# Designing a nanobody against a Rieske protein

The target is a Rieske (2Fe-2S) protein from Desulfuromonadia.

Target sequence: MEKHPQTRRTFITTLAMLLASGGVLVRYLLPRTSRERRVLVRADITDIPVNGALVFKTERVALMRTENRFSALSLVCTHLGCTVNVTENSLACPCHGSIFDRQGAVIKGPAGRALSRLEWTEQDGIITVYRS

Starting nanobody, numbered sequentially along its chain: QVQLQESGGGLVQPGGSLRLSCAASGSLASDNRMGWYRQTPGNQRELVATITTGGITNYADSLKGRFTISRENAENTVYLQMNSLKPEDTAIYYCKYLNYPTELLIEAYWGQGTQVTVSS

The predicted pose of the binder on its target:
């Protein structure tokens, strides 16, 4: 390892320092990417009916509750994107008659896929639902 | 379906006044709750005022006395009178409509928002 010691070592170390400096520069000068989750809705858990739902019609989101278990469903029908209506026992698309259960699984077509489940978090009794 | 049409926002000088309107249309409940919320960039939407069909009002404590909510039930329209406006009142103001189809369902509707800007 002594045959090309200083010219090659100097090149490699200079390249390494440029890459490290570029990495630091990118980290500090370029904005962090927009992988930040966009908030769709927030709700107090006390506003979600037990064994019921809080429905955000404008955002097309439903917060479903069973006891103290929560889930967030997109109300965009997986057939052709109509807004799904929430009832006490199911979710029904008015456009072509698709029906989904309270977990978003298909009961009756023509929709062939479950409703999208949205990410959500809870902090201090507030549920925040994010765009998928 | 409920649609909300907001109006009355705009640019105003400090100390000025604006009146926001929100007209609800569509499949409206006879007993409902309407209100106004506002949001600045990077912050959560905050309550401004609510009003029931029966006229019971609720205000954010910091805004009481300067802002007045009212409604016209025959037109399903809610108003927010904003007086003595300050630069910190600059925000997007959102109308909210709450419907109660059953005891197990609450349906919330938001308007698109109207910008209020109080220039220094």
């Amino acid at each position: 390892m002594e045959k090309h010691p200083q010219t090659r070592r100097t090149f490699i170390t200079t390249l390494a320092m440029l890459l490290a400096s570029g990495g630091v520069l990118v980290r500090y000068l370029l904005p962090r990417t927009s992988r930040e989750r966009r908030v769709l809705v927030r709700a107090d858990i006390t506003d979600i009916p037990v064994n019921g739902a809080l429905v955000f019609k404008t955002e097309r989101v439903a917060l479903m509750r069973t006891e103290n278990r929560f889930s967030a469903l997109s109300l965009v029908c997986t057939h052709l994107g109509c807004t799904v209506n929430v009832t006490e026992n199911s979710l029904a698309c008015p456009c072509h008659g698709s029906i989904f259960d309270r977990q978003g699984a298909v009961i009756k077509g023509p929709a062939g896929r479950a409703l999208s489940r949205l990410e959500w978090t809870e902090q201090d009794g507030i549920i925040t639902v994010y765009r998928s | 379906q409920v649609q909300l049409q907001e109006s009355g926002g705009g640019l105003v000088q400090p100390g000025g006044s604006l009146r926001l309107s929100c007209a609800a249309s569509g499949s409206l409940a006879s007993d409902n709750r309407m209100g106004w919320y506002r949001q600045t960039p990077g912050n959560q939407r905050e309550l401004v005022a609510t009003i029931t069909t029966g006229g019971i009002t609720n205000y954010a404590d910091s805004l009481k006395g300067r802002f007045t909510i009212s409604r016209e039930n025959a037109e399903n329209t809610v108003y927010l009178q904003m007086n003595s406006l300050k630069p910190e009142d600059t925000a997007i103001y959102y109308c909210k409509y709450l419907n109660y189809p059953t005891e197990l369902l609450i349906e919330a509707y938001w308007g698109q928002g109207t910008q209020v800007t109080v220039s220094s």

All structures and binding changes here are computational predictions, not experimental observations.

## The CDR3 strand

Step 1. In the nanobody's CDR3, Leu105 rests against target Ala53, Val86 and Thr87. Ile106 touches target Pro49 and Leu54, and its backbone hydrogen-bonds to Ala53 and Val55. What do L105Q and I106D do?

Result: The variant scores far below the starting design, which remains the template, the best design so far. No reliable binding pose emerges, probably because polar groups are costly to bury against this largely nonpolar surface.

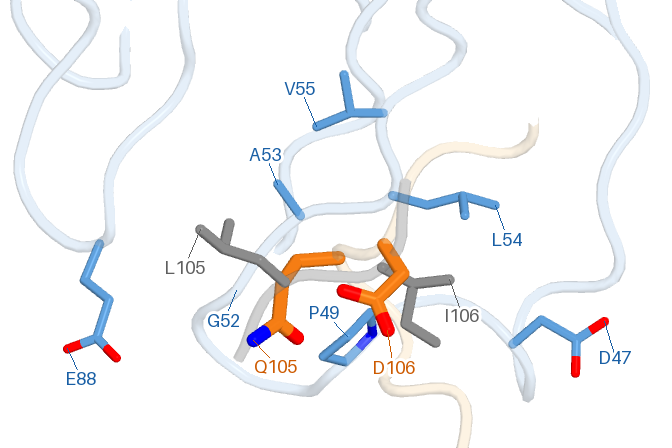
L105Q and I106D overlaid on the template's pose, with old side chains gray, new ones orange and target residues, including Pro49, Ala53 and Leu54, blue. The close-ups each come from a single predicted structure, whose polar contacts are dashed; the text counts only contacts that most of the models share.

Step 2. Like Ile106, Ala108 pairs with the target's backbone, at Val55 and Lys57. How do I106T and A108G fare?

Result: The predicted loss is large, and the binder's placement becomes uncertain. Threonine brings a hydroxyl to a greasy spot and glycine loosens the backbone, so either could be responsible.

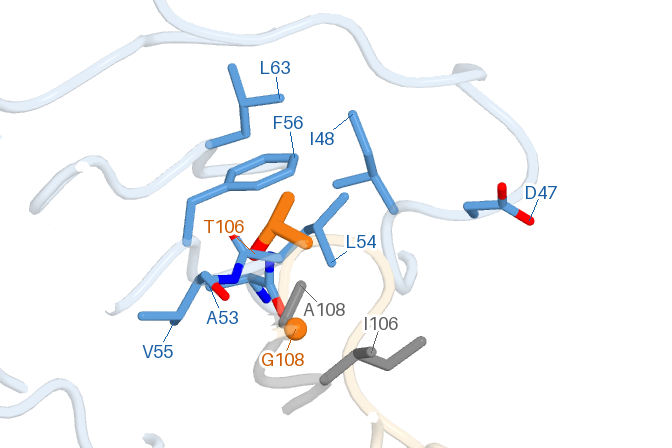
I106T and A108G overlaid on the template's pose, near target Leu54, Val55 and Phe56.

Step 3. Leu104 bonds to the backbone of target Ala53 and leans on Glu88. What if L104Q joins I106Y and A108F, two aromatic replacements along the paired strand?

Result: The calculation strongly disfavors the trio and finds no dependable pose. The rings may crowd the strand, though the three effects cannot be separated.

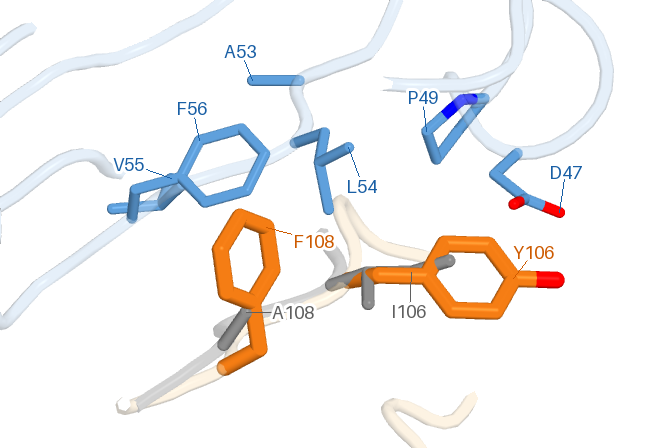
I106Y and A108F overlaid on the template's pose, beside target Pro49, Leu54 and Phe56.

Step 4. What about L104G and L105N, which replace the leucines lying against target Ala53 and the stretch from Val86 to Glu88?

Result: The modelled interaction gets much weaker, with no trustworthy pose, even though Ile106 is intact. Lost nonpolar surface and a floppier backbone are both plausible causes.

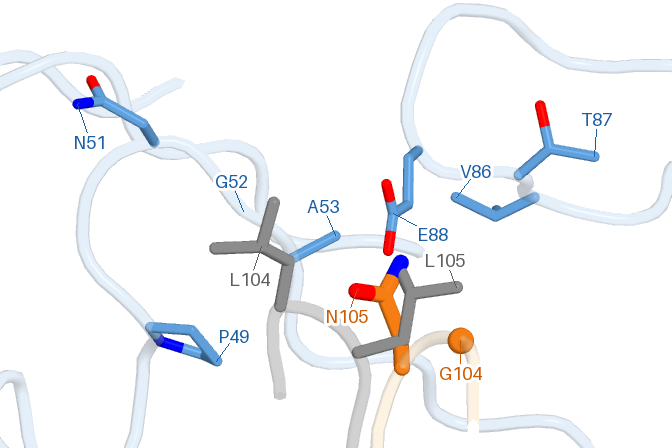
L104G and L105N overlaid on the template's pose, near target Ala53, Val86, Thr87 and Glu88.

## The flanks of the strand

Step 5. The binder's Glu103 only grazes target Pro49. Does E103I make a difference?

Result: The mutation is predicted to be harmless but no help, and is not kept. Isoleucine also just brushes Pro49, so this side chain seems too peripheral to matter much.

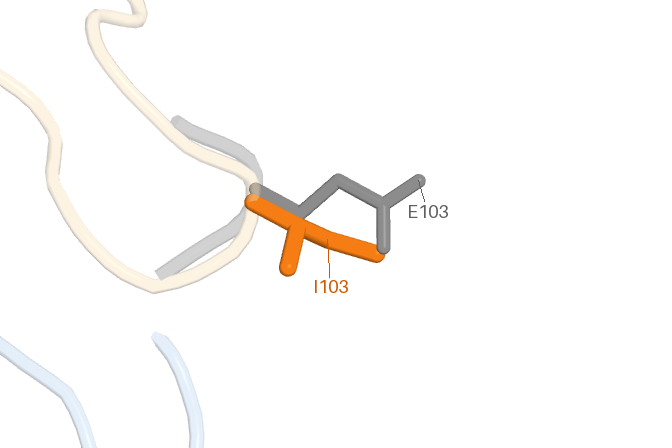
E103I, with no target residue close enough to draw.

Step 6. At the strand's other end, Tyr109 lies against target Lys57. What does Y109W do?

Result: A large predicted gain makes this the new template. Trp109 touches the same lysine, so no new partner explains the gain. Its broader ring system probably covers the lysine's hydrocarbon stem better, and may also attract the positive charge.

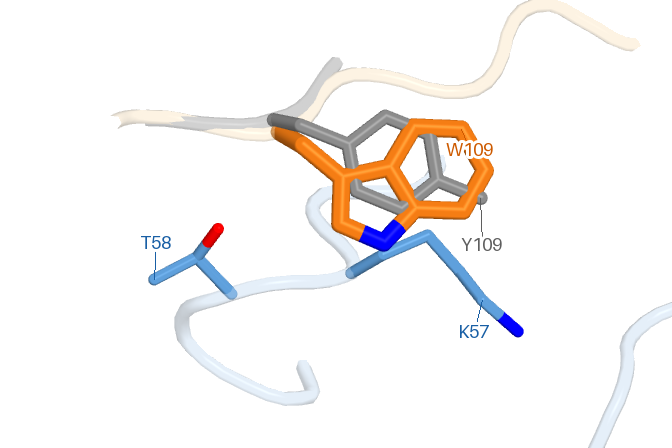
Y109W beside target Lys57 and Thr58.

Step 7. Ala108 holds target Val55 and Lys57 through its backbone. How does A108E fare?

Result: It scores level with the template, so alanine stays. Glutamate preserves both hydrogen bonds and reaches target Phe56, which suggests room for a longer side chain here, though no reward for this one.

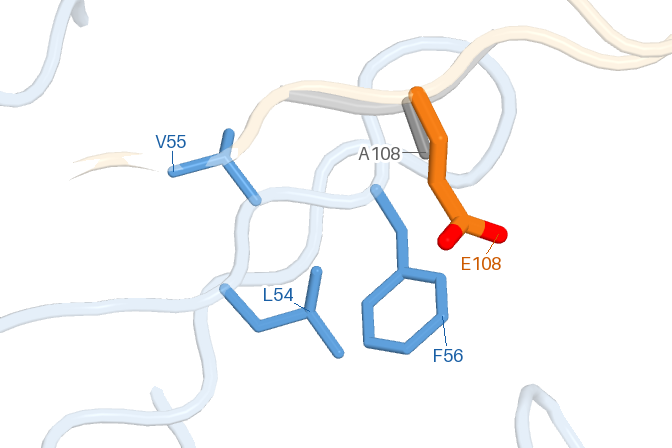
A108E near target Leu54, Val55 and Phe56.

Step 8. Leu104 touches target Glu88, Ile106 touches Pro49 and Leu54, and Glu107 touches Lys57. What happens with L104Y, I106D and E107Y?

Result: The combination is predicted to be very harmful, and no convincing pose remains. Aspartate at 106, shared with step 1, is a suspect, but the tyrosines may contribute.

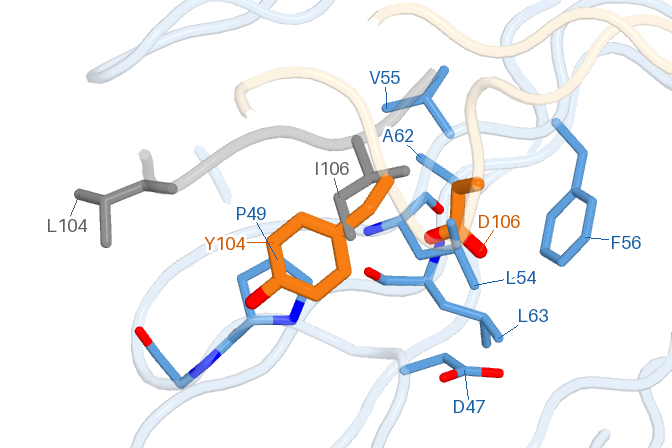
L104Y and I106D overlaid on the template's pose, near target Pro49, Val50 and Leu54.

Step 9. Trp109 rests on target Lys57. What does the single ring of W109F do there?

Result: The modelled interaction gets weaker, and tryptophan stays. Phenylalanine only skims target Lys57 and Thr58. Binder Lys96 and Glu107 gain salt bridges to Asp47 and Lys57, but Ala108 and Trp110 lose hydrogen bonds to Lys57 and Thr58. The smaller ring apparently anchors this end less well.

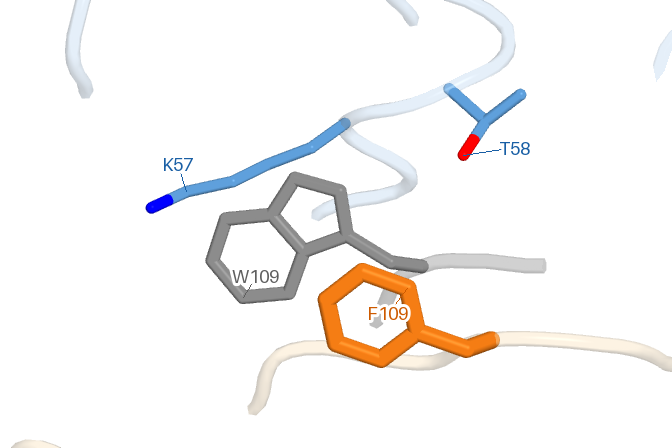
W109F beside target Lys57 and Thr58.

Step 10. And W109L, which puts an aliphatic side chain in place of the rings on target Lys57?

Result: It scores far below the template and is dropped. Leucine loses Lys57 and hardly reaches Thr58, while binder Trp110 again gives up its bond to Thr58. Being hydrophobic is apparently not enough, and a broad aromatic face seems to matter.

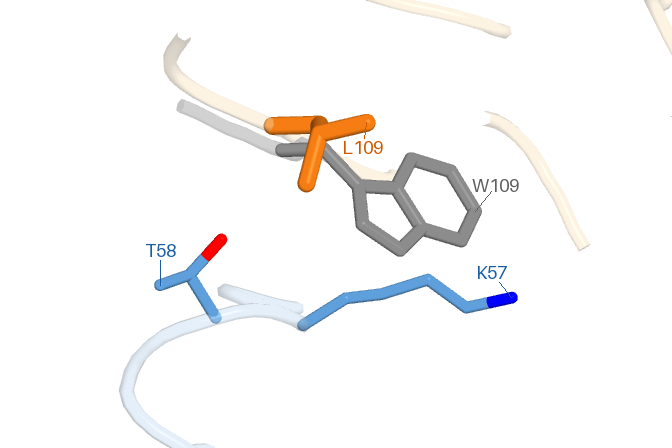
W109L beside target Lys57 and Thr58.

## The middle of the strand

Step 11. Ile106 sits against target Pro49 and Leu54. What does I106E do on its own?

Result: This single mutation brings a large predicted loss and leaves no reliable pose. A carboxylate would have to shed water against nonpolar residues, with target Asp47 nearby to repel it. The same reasoning could explain both I106D variants.

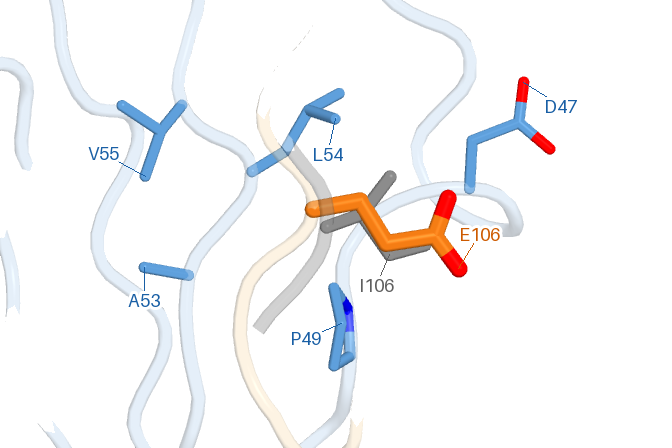
I106E overlaid on the template's pose, near target Asp47, Pro49 and Leu54.

Step 12. Leu105 contacts target Ala53, Val86 and Thr87, Ile106 contacts Pro49 and Leu54, and Glu107 contacts Lys57. How do L105V, I106V and E107D fare, each one carbon shorter?

Result: The calculation favors the set, which becomes the template. Val105 lies against target Val86, Thr87 and Glu88, Val106 keeps isoleucine's contacts, and Asp107 forms a salt bridge with Lys57. Framework Tyr37 gains a hydrogen bond to target Asp44, while Ala108 and Trp110 each lose one. Valine suits extended strands and keeps the patch nonpolar, which may help, but no mutation can be credited alone.

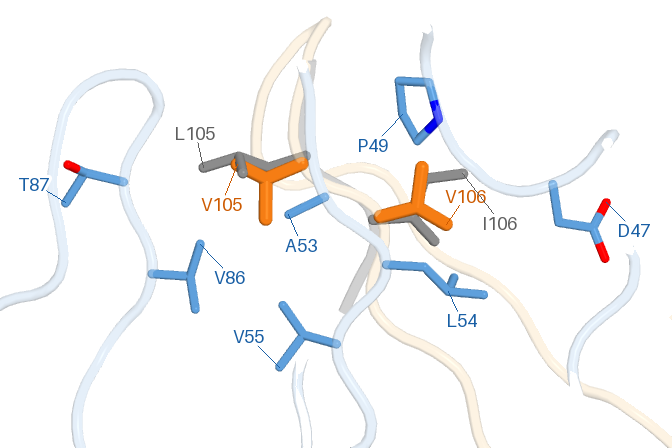
L105V and I106V among target Pro49, Leu54, Val86 and Thr87.

## The base of CDR3, and CDR1

Step 13. The binder's Leu98 packs against target Asp47. What does a positive charge, L98R, do here?

Result: The modelled interaction gets much weaker, so leucine stays. Despite the opposite charges, arginine makes no lasting target contact, and binder Tyr37 and Gln44 lose their contacts with Asp44 and Gln123. Leucine's compact shape may help seat the framework against the target.

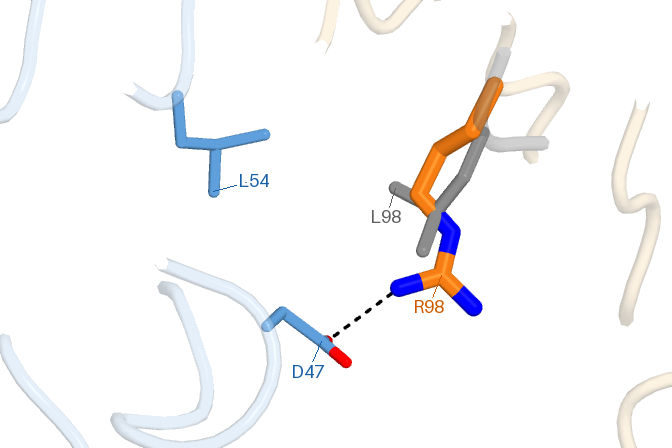
L98R near target Asp47 and Leu54.

Step 14. In CDR1, neither Ala29 nor Asp31 touches the target consistently. Do A29S and D31K matter?

Result: The pair scores far above the template and replaces it. Neither new residue makes steady contact, so direct contacts do not explain the gain. Elsewhere, binder Gln44 gains a hydrogen bond to target Arg42, and the backbones of Glu103 and Leu104 bond to Glu88. An indirect effect of loop shape or overall charge is possible.

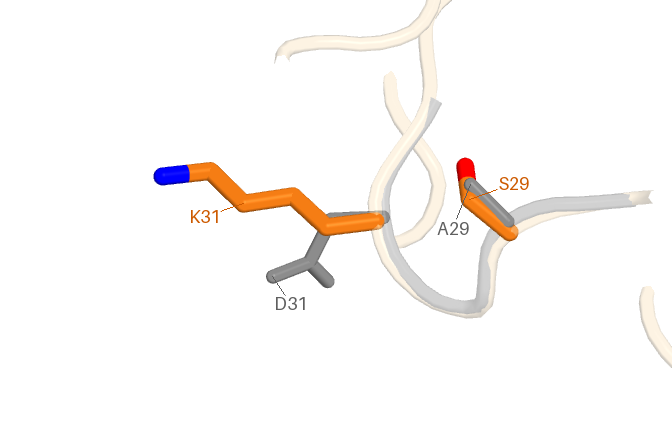
A29S and D31K, with no target residue close enough to draw.

## Across CDR3

Step 15. Thr102 hydrogen-bonds to target Glu88, while Asp107 and Trp109 both engage Lys57. What comes of T102S, D107E and W109Y?

Result: The predicted loss is large, and none is kept. Ser102 still holds Glu88 and Tyr109 still touches Lys57, but Glu107 loses the salt bridge. Framework bonds to target Asp44 and Arg42 also go, although binder Arg33 gains a salt bridge to Asp47. Given step 6, giving up tryptophan probably accounts for some of the loss.

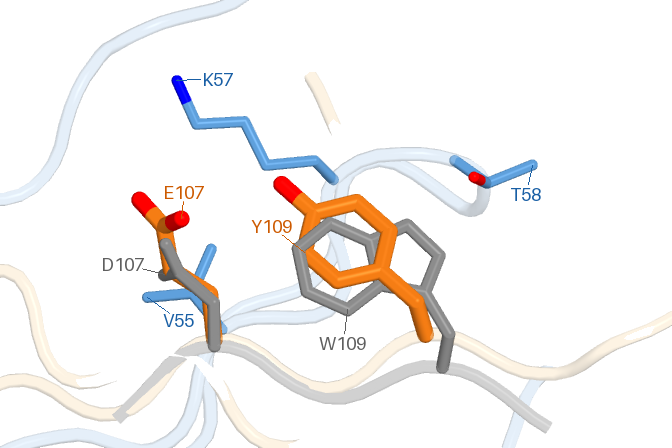
D107E and W109Y near target Val55, Lys57 and Thr58.

Step 16. Val106 touches target Pro49 and Leu54, and Ala108 now touches Leu54 and Phe56. How do the bulkier V106W and A108M compare?

Result: They score below the template, which stands. Both reach target Asp47 and keep their backbone bonds, but Trp106 leaves Leu54, and binder Thr102, Glu103 and Asp107 lose contacts with Glu88 and Lys57. The strand seems to tolerate nonpolar bulk, at some cost to the fit on either side.

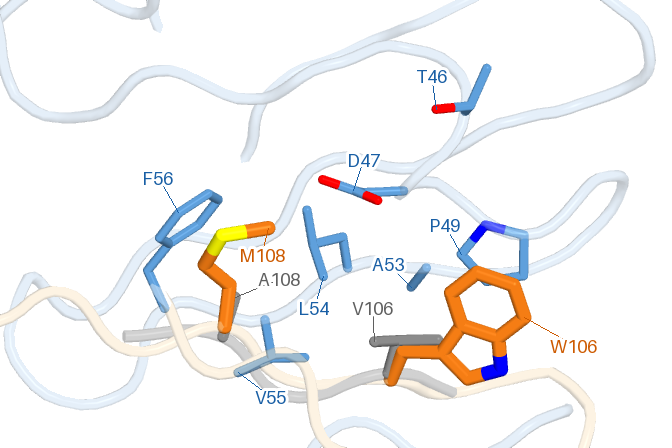
V106W and A108M near target Asp47, Pro49, Leu54 and Phe56.

Step 17. Leu98 rests on target Asp47, and Leu104 lies against Glu88, with backbone bonds to it and Ala53. What do L98F and L104Q do?

Result: The pair is strongly disfavored by the calculation and is not kept. Phe98 still touches Asp47, but Gln104 loses the backbone bond to Glu88. Binder Tyr37 switches from target Asp44 to Asp47, and Gln44 loses its bond to Arg42. The framework also loses contacts with L98R, hinting that Leu98 helps position it, though L104Q may share the blame.

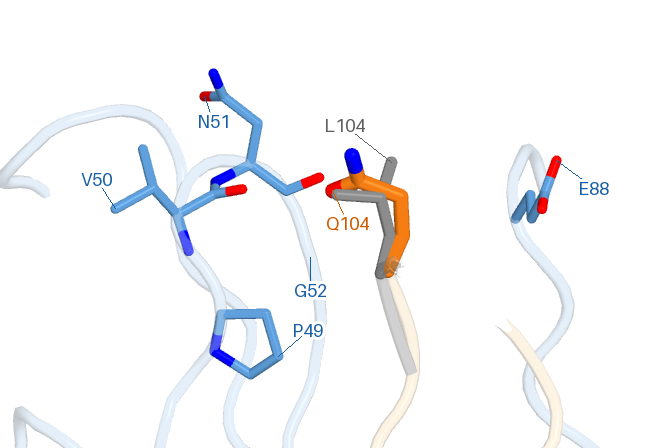
L104Q near target Pro49, Asn51 and Glu88.

## What this target wants

The best design comes from step 14. It carries A29S, D31K, L105V, I106V, E107D and Y109W, and scores far above the start, with a confidently predicted interface.

Final sequence: QVQLQESGGGLVQPGGSLRLSCAASGSLSSKNRMGWYRQTPGNQRELVATITTGGITNYADSLKGRFTISRENAENTVYLQMNSLKPEDTAIYYCKYLNYPTELVVDAWWGQGTQVTVSS

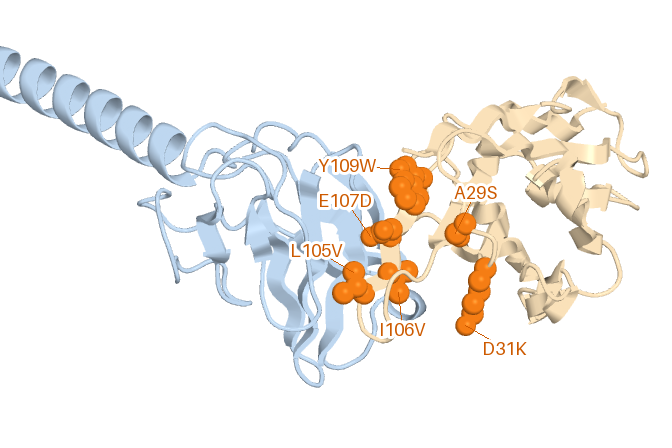
The final complex, with the target pale blue, the binder pale orange and side chains that differ from the start as orange spheres.

The predictions favor a CDR3 strand whose backbone, at 104, 106 and 108, pairs with target Ala53 and Val55. They favor compact nonpolar side chains at 105 and 106, with valines facing target Val86 and Thr87 on one side and Pro49 and Leu54 on the other. Alanine suffices at 108, and the side chain at 103 appears to matter little.

At one end, target Lys57 is best served by tryptophan at 109, with aspartate at 107 supplying a salt bridge. At the other, binder residues 102 to 104 hold Glu88. Binder Lys96 and Leu98 meet target Asp47, while framework Tyr37 and Gln44 bond to Asp44 and Arg42. Ser29 and Lys31 are favored as a pair, for reasons that remain unclear.

The calculations argue against an acid at 106, anything smaller than tryptophan at 109, and arginine at 98. Less certainly, since these mutations come only in combinations, they also discourage polar residues at 105, replacing Leu104, and extra bulk at both 106 and 108.